Mutations at the interface of an antitoxin minibinder

The target is an antitoxin with this sequence: MTATVLQDTPSPRGRAPKSGSGTVRAFHLLGGRRIMKRAVHDQLDAHDMIVEGIPARSLLHLVDGVRVLSTGDVLNKAIGISIRTLQRRKADAQDTLLSPEQSSRAWRFAEILAQATDILGSQDAAEMWLVEPAIGLNNRRPVDLLASAAGAEAVGTYLTRLEYGVYT

The starting design is a 73-residue minibinder: MSSNEGLTGEEKLEKRRRLIEMMEIFADAMDPYAQILAKMAEKASEEEFDEQAEHFADKLEKMLENIEKILAE

A model of the two together, with the target as the first chain:
Amino acid sequence: MTATVLQDTPSPRGRAPKSGSGTVRAFHLLGGRRIMKRAVHDQLDAHDMIVEGIPARSLLHLVDGVRVLSTGDVLNKAIGISIRTLQRRKADAQDTLLSPEQSSRAWRFAEILAQATDILGSQDAAEMWLVEPAIGLNNRRPVDLLASAAGAEAVGTYLTRLEYGVYT
Amino acid sequence: MSSNEGLTGEEKLEKRRRLIEMMEIFADAMDPYAQILAKMAEKASEEEFDEQAEHFADKLEKMLENIEKILAE
Repeated sequence: MTATVLQDTPSPRGRAPKSGSGTVRAFHLLGGRRIMKRAVHDQLDAHDMIVEGIPARSLLHLVDGVRVLSTGDVLNKAIGISIRTLQRRKADAQDTLLSPEQSSRAWRFAEILAQATDILGSQDAAEMWLVEPAIGLNNRRPVDLLASAAGAEAVGTYLTRLEYGVYT
Repeated sequence: MSSNEGLTGEEKLEKRRRLIEMMEIFADAMDPYAQILAKMAEKASEEEFDEQAEHFADKLEKMLENIEKILAE
């Protein structure tokens, strides 16, 4: 029973995890507690996971659920590892961990995908958007910007601006 | 209606800046919205296309409402 992780109990860390909701969605896109063996409620929990390295199986789970990551060189461009290398790590060693950099990029991709899915209405729409040049990103593809922290921040800001226009 | 008579020159400039920003956001949204619908017209079912178009139409309507709120200040 995992009800204790979703309970509306008095929080020792303050307010409910609304500020971490994109982080929690990214956690589930990466296979959740079943693969990572820990709960993630907010960005500090995610930080701890990233610094230690997430399991290669978490990234494989993401690739299985996100069609665009299996096309062309999108996985390598966005996250910095080939599908072939990732599959070899799973086959050869139990619970092989990605590097902190690869883990950070995988988590960031999942957060951006979750945010885009919410804003654009579906994961199919979000995946279509990821690989098309966007005028609001100076005609760059969002997925190409995910190679760096600065680019990922620009993509996140772009999505946040679209959401802000709806809710203010 | 209570009026905003007495907006300072600085407040009027901020209102204009916010309006321009909302118009830029509206334009930025049109780009992915159009591209996604064009792709779905080729690949998706009629039901999937219609649902996506309604989603985008709802979002654009809300953006227009926000623009109107700024103009009414």

The site spans two stretches of the target, roughly Ile119 to Gly136 and Tyr158 to Thr168. It offers nonpolar side chains such as Leu120, Met128, Trp129 and Val166, the charges of Glu132 and Arg161, and exposed backbone. The binder lays two helices across it. Every structure and every outcome here comes from computation, with nothing measured. Each variant is compared with the template, meaning the best design so far.

1. Is P32T affinity-enhancing, affinity-reducing or affinity-neutral? Affinity-enhancing, by prediction. Pro32, in the binder's first helix, only grazes the target's Trp129 and Tyr158. Threonine rests against Trp129 and hydrogen-bonds to Tyr158, while the binder's Asp28 also settles against Tyr158 and forms a backbone hydrogen bond with it. The binder's Glu48 comes near the like charge of the target's Asp124, but the balance is favorable. A closer fit may explain the gain, as may the removal of a proline from a helix. This variant becomes the template.

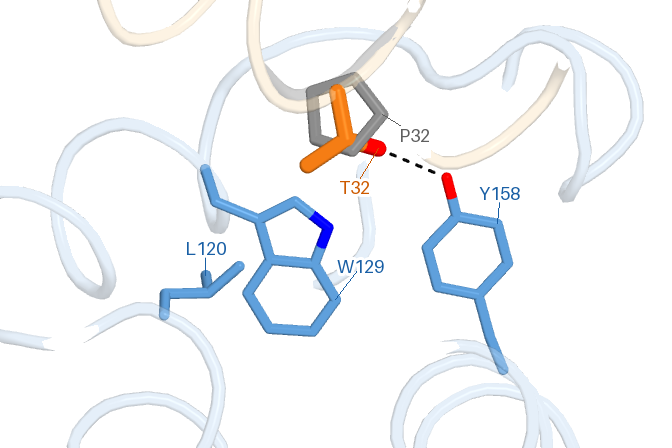
P32T, with the old binder laid onto the new pose, shows the old side chain in gray, the new one in orange, and the target's Leu120, Trp129 and Tyr158 in blue. Dashes in these pictures mark polar contacts in a single prediction; the text goes by what most predictions agree on, which may be fewer bonds.

2. What does I36Y do to the binder's affinity? It lowers the predicted affinity sharply. Ile36, in the first helix, nestles among the target's Leu120, Ala125 and Trp129. With tyrosine there, the complex cannot be modelled with confidence, so we have no new contacts to read. A long ring with a polar tip is probably too much for this nonpolar hollow. The template keeps Ile36.

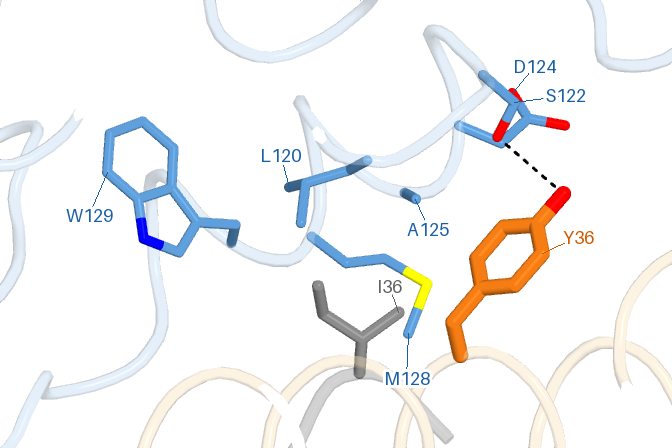
I36Y is shown with the target's Leu120, Ala125, Met128 and Trp129.

3. Given Q52M, would the binder hold the target more firmly? Yes, a firmer hold is predicted. Gln52, in the second helix, hydrogen-bonds to the target's Ser122 and the backbone of Leu120. Methionine gives up those bonds and merely brushes Leu120, Gly121, Ser122 and Ala125. Elsewhere, the binder's His55 eases off the target's Gly121, and the binder's Glu48 no longer sits close to Asp124. Relief of that repulsion may help, though methionine's own contacts hardly explain the gain. Q52M is carried forward.

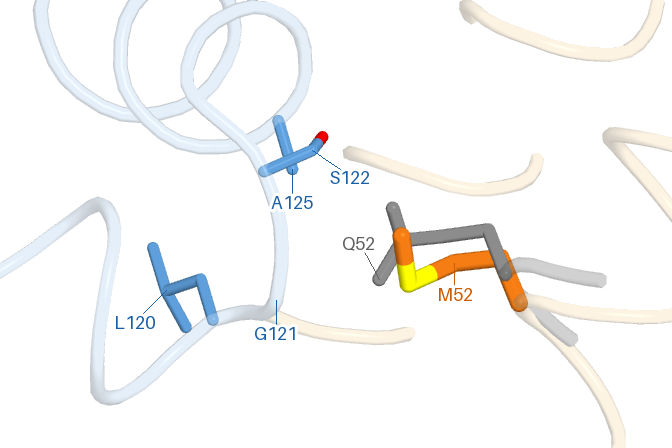
Q52M appears beside the target's Leu120, Gly121, Ser122 and Ala125.

4. What consequence does K62M have for binding? Essentially none is predicted. Lys62, in the second helix, leans on the target's Val166. Methionine does the same and also reaches Tyr167. A long, flexible chain seems to serve here with or without a charge, and the added contact brings no evident benefit. The template stays as it is.

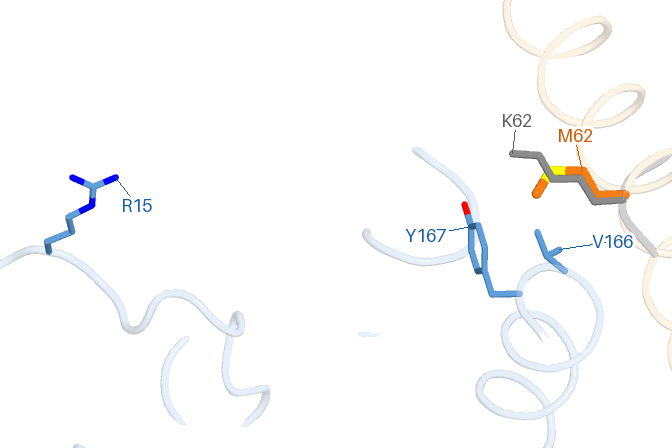
K62M is drawn with the target's Arg15, Val166 and Tyr167.

5. After I25F, does the binder bind more or less avidly? Far less avidly, the prediction suggests. Ile25, in the first helix, lies against the target's Arg161, whose side chain has a nonpolar stem beneath its charge. The phenylalanine variant yields no reliable arrangement of the two proteins. We can only infer that a rigid ring is too bulky where the helix runs close to the target. Ile25 stays.

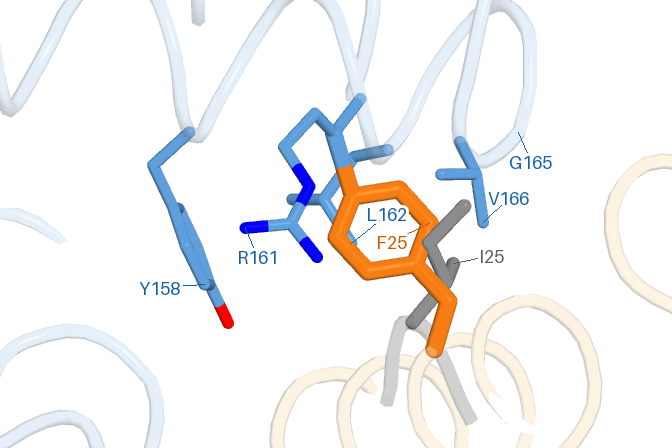
I25F is shown among the target's Tyr158, Arg161, Leu162, Gly165 and Val166.

6. How should we categorize I25P: as enhancing affinity, reducing it or neutral? As reducing the computed affinity. Proline touches the target's Tyr164 in place of Arg161, and the interface shifts around it. Arg161 trades its salt bridge with the binder's Glu21 for one with Asp28. The binder's Lys59 gains bonds to the target's Glu163 and Ile119 backbone, but its Met63 leaves Gly165 and its Asn66 loses a hydrogen bond to the Val166 backbone. Proline lacks the amide hydrogen that a helix uses, so distortion is a plausible cause. The template is retained.

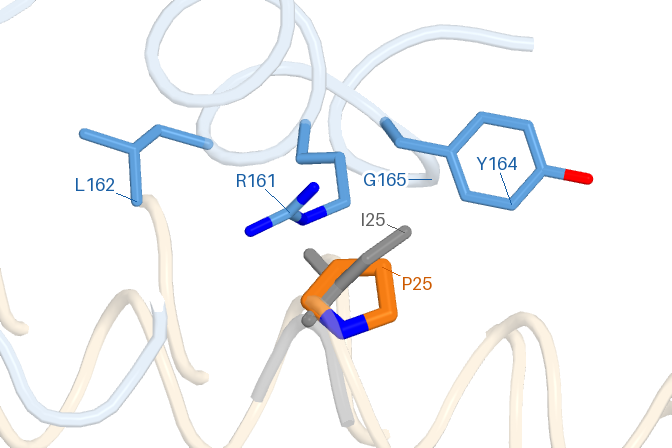
I25P appears with the target's Arg161, Leu162, Tyr164 and Gly165.

7. What does M22T do to affinity for the target? It lowers it, as modelled. Met22, in the first helix, covers the target's Gly165, where the lack of a side chain leaves the backbone open. Threonine makes no lasting contact with the target. The binder's Asn66 also loses its hydrogen bond to the Val166 backbone, although Lys59 gains one to the backbone of the target's Ile119. Threonine appears too short to span the gap, and Met22 is kept.

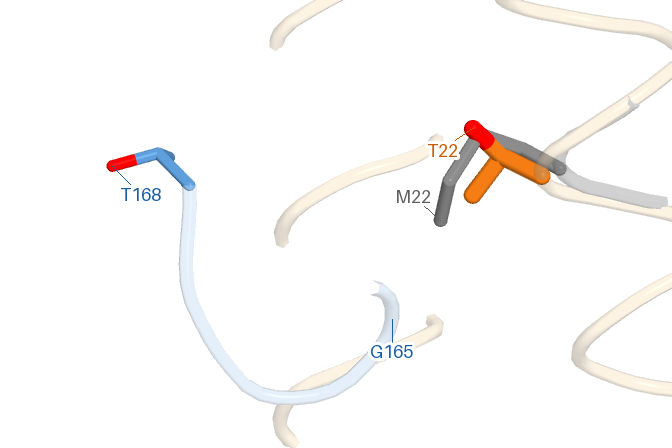
M22T is drawn beside the target's Gly165 and Thr168.

8. Would a binder carrying D31I grip the target more firmly? No, its predicted grip is much weaker. Asp31, in the first helix, sits against the target's Ile135 and hydrogen-bonds to its backbone. Isoleucine preserves the touch, but its side chain cannot make the bond. Backbone groups in a loop often need an outside partner, so covering one with hydrocarbon is likely to be costly. The template keeps Asp31.

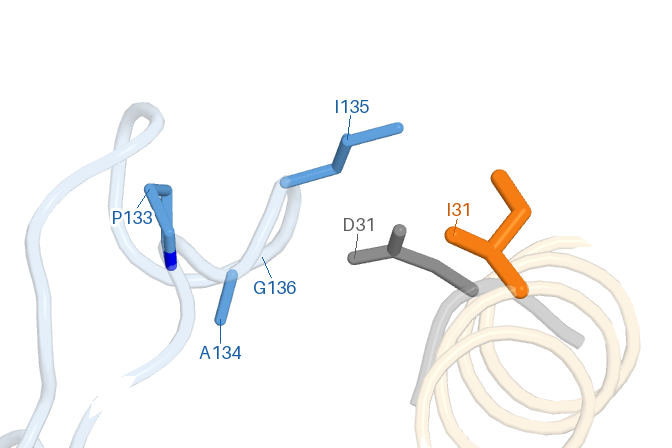
D31I is shown with the target's Pro133, Ala134, Ile135 and Gly136.

9. What follows for binding from K59Q? Little, as computed binding is about unchanged. Lys59, in the second helix, rests on the target's Val166, and glutamine does likewise. The contact probably uses the carbon stem that both side chains share, with the positive charge adding little. The mutation is not carried forward.

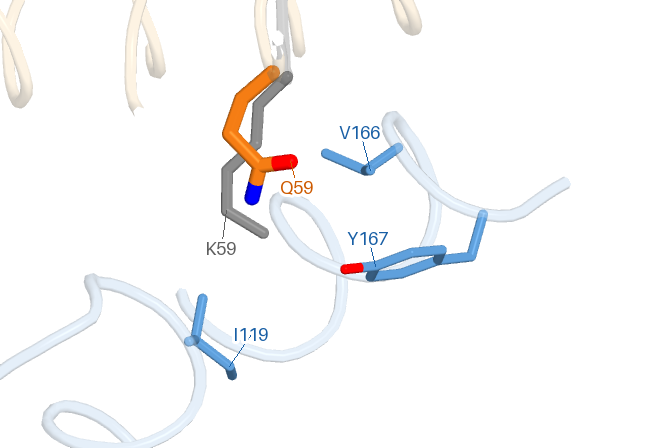
K59Q appears alongside the target's Ile119, Val166 and Tyr167.

10. With T32N, is binding more avid or less? Much less, according to the prediction. Asparagine keeps threonine's hydrogen bond to the target's Tyr158 and lies against that ring, but it lets go of Trp129, as does the binder's Ile36. The binder's Asp28 loses its backbone bond to Tyr158. New contacts, from the binder's Ile25 to Gly165 and from Asp28 to Arg161, do not compensate. The more polar amide seems a poor substitute for threonine's methyl group beside the tryptophan. Thr32 stays.

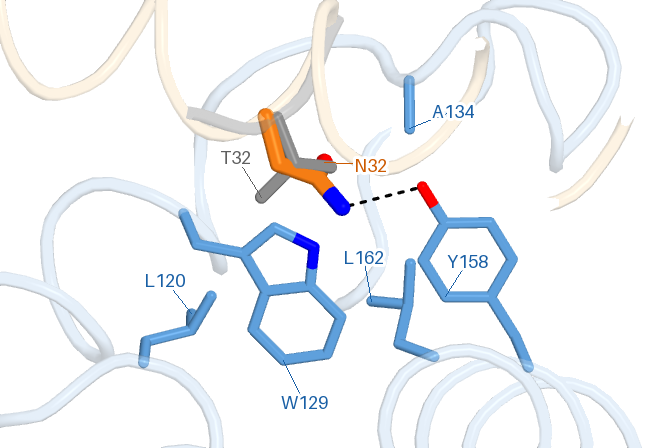
T32N is drawn among the target's Leu120, Trp129, Ala134, Tyr158 and Leu162.

11. Does H55F count as affinity-enhancing, affinity-reducing or neutral? It is predicted to enhance affinity. In the template, His55 of the second helix only skims the target's Ile119, Leu120 and Gly121. Phenylalanine settles onto Leu120 and Gly121, and the binder's Tyr33 comes into contact with Leu120 too. A nonpolar ring presumably covers this leucine and the bare backbone beside it better than polar histidine does. H55F joins the template.

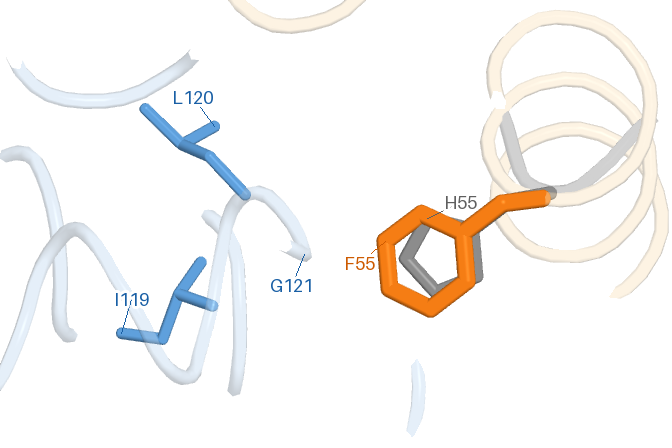
H55F is shown beside the target's Ile119, Leu120 and Gly121.

12. What does F56W do to the binder's affinity? The expected affinity falls steeply. Phe56, in the second helix, presses against the target's Leu120. Tryptophan keeps that contact and adds a hydrogen bond to the leucine's backbone, yet the binder's Tyr33 and Ile36 both lose touch with Leu120. The larger ring seems to crowd its neighbors away, at a cost the new bond cannot repay. Phe56 is retained.

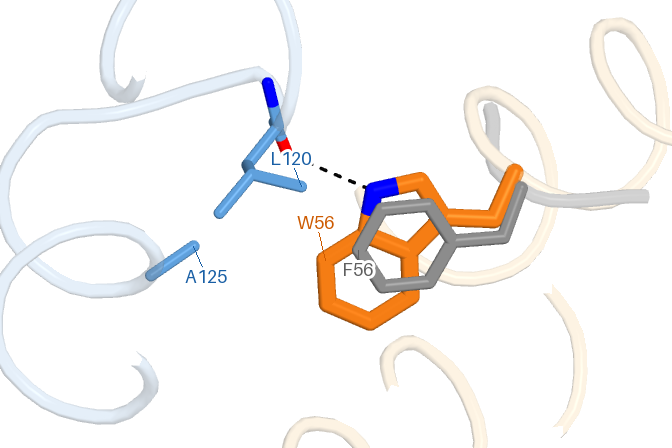
F56W appears with the target's Leu120 and Ala125.

13. If the binder had M63I, would it hold on more firmly? No, about as firmly as before, by prediction. Met63, in the second helix, meets the target's Leu162, Gly165 and Val166. Isoleucine misses Leu162 but keeps the others, and the binder's Met22 picks up the target's Thr168. Another sizeable nonpolar side chain apparently fills the space well enough. The template is unchanged.

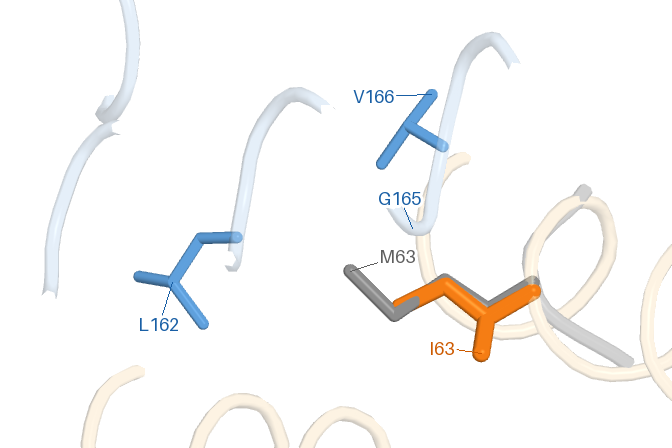
M63I is drawn with the target's Leu162, Gly165 and Val166.

14. What consequence does M63A have for binding? Modelled binding becomes far weaker. Alanine touches only the target's Val166, giving up methionine's contacts with Leu162 and Gly165. The binder's Ile25 also parts from Tyr164, and its Asn66 loses the hydrogen bond to the Val166 backbone. Since isoleucine is tolerated here, the likely trouble is lost nonpolar bulk, which loosens this end of the interface. Met63 stays.

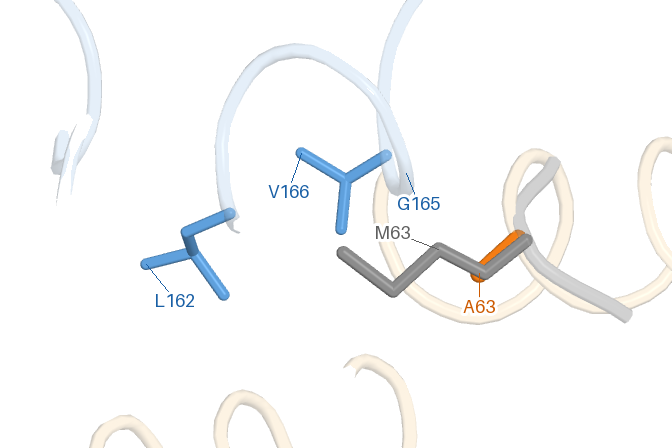
M63A is shown alongside the target's Leu162, Gly165 and Val166.

15. After T32I, does the binder bind more or less avidly? Apparently neither, as predicted binding holds steady. Thr32 now touches the target's Leu120 and Trp129 and hydrogen-bonds to Tyr158, whereas isoleucine keeps only Trp129. The binder also loses Asp28's backbone bond to Tyr158, Ile25's contact with Tyr164 and Met63's with Leu162. Recall that asparagine keeps the hydrogen bond from this position, loses the tryptophan and fares badly. Together, these variants suggest that contact with Trp129 matters more than the bond to Tyr158. The template keeps Thr32.

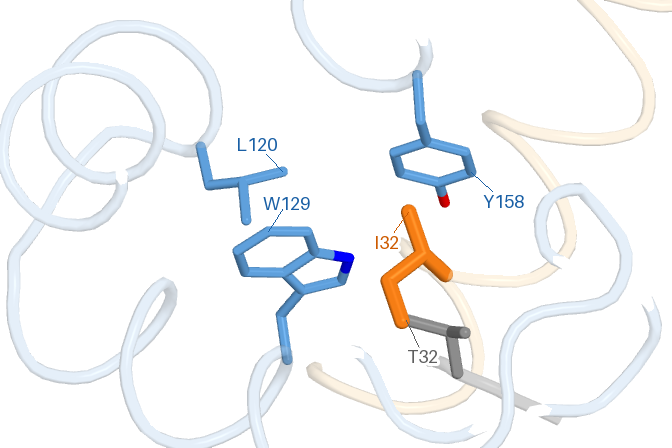
T32I appears with the target's Leu120, Trp129 and Tyr158.

The best design overall carries P32T/Q52M/H55F and is predicted to bind far better than the start, with a confidently modelled interface: MSSNEGLTGEEKLEKRRRLIEMMEIFADAMDTYAQILAKMAEKASEEEFDEMAEFFADKLEKMLENIEKILAE

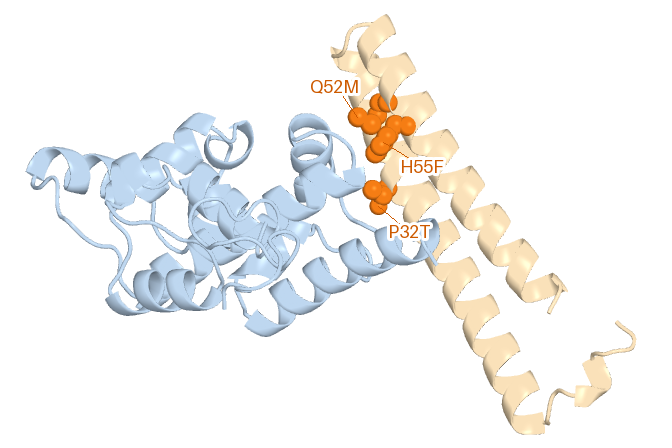
The whole final complex shows the target in pale blue and the binder in pale orange, with the side chains of P32T/Q52M/H55F as orange spheres.

What, then, does this target want from a binder? The predictions favor a close-fitting nonpolar cover over its Leu120 and Trp129. On the binder, that means isoleucine at 36, phenylalanines at 55 and 56, and a compact branched residue, threonine or isoleucine, at 32. Nearby, methionine is preferred to glutamine at 52, for uncertain reasons. Along the target's Arg161 to Val166, they favor isoleucine at binder position 25, the reach of methionine at 22, and methionine or isoleucine at 63. Among the binder's polar residues, Asp31 is worth keeping as a partner for the target's Ile135 backbone, while positions 59 and 62 each tolerate a long uncharged replacement. The predictions disfavor larger rings at 25, 36 and 56, proline at 25 or 32, asparagine at 32, isoleucine at 31, and short side chains at 22 and 63.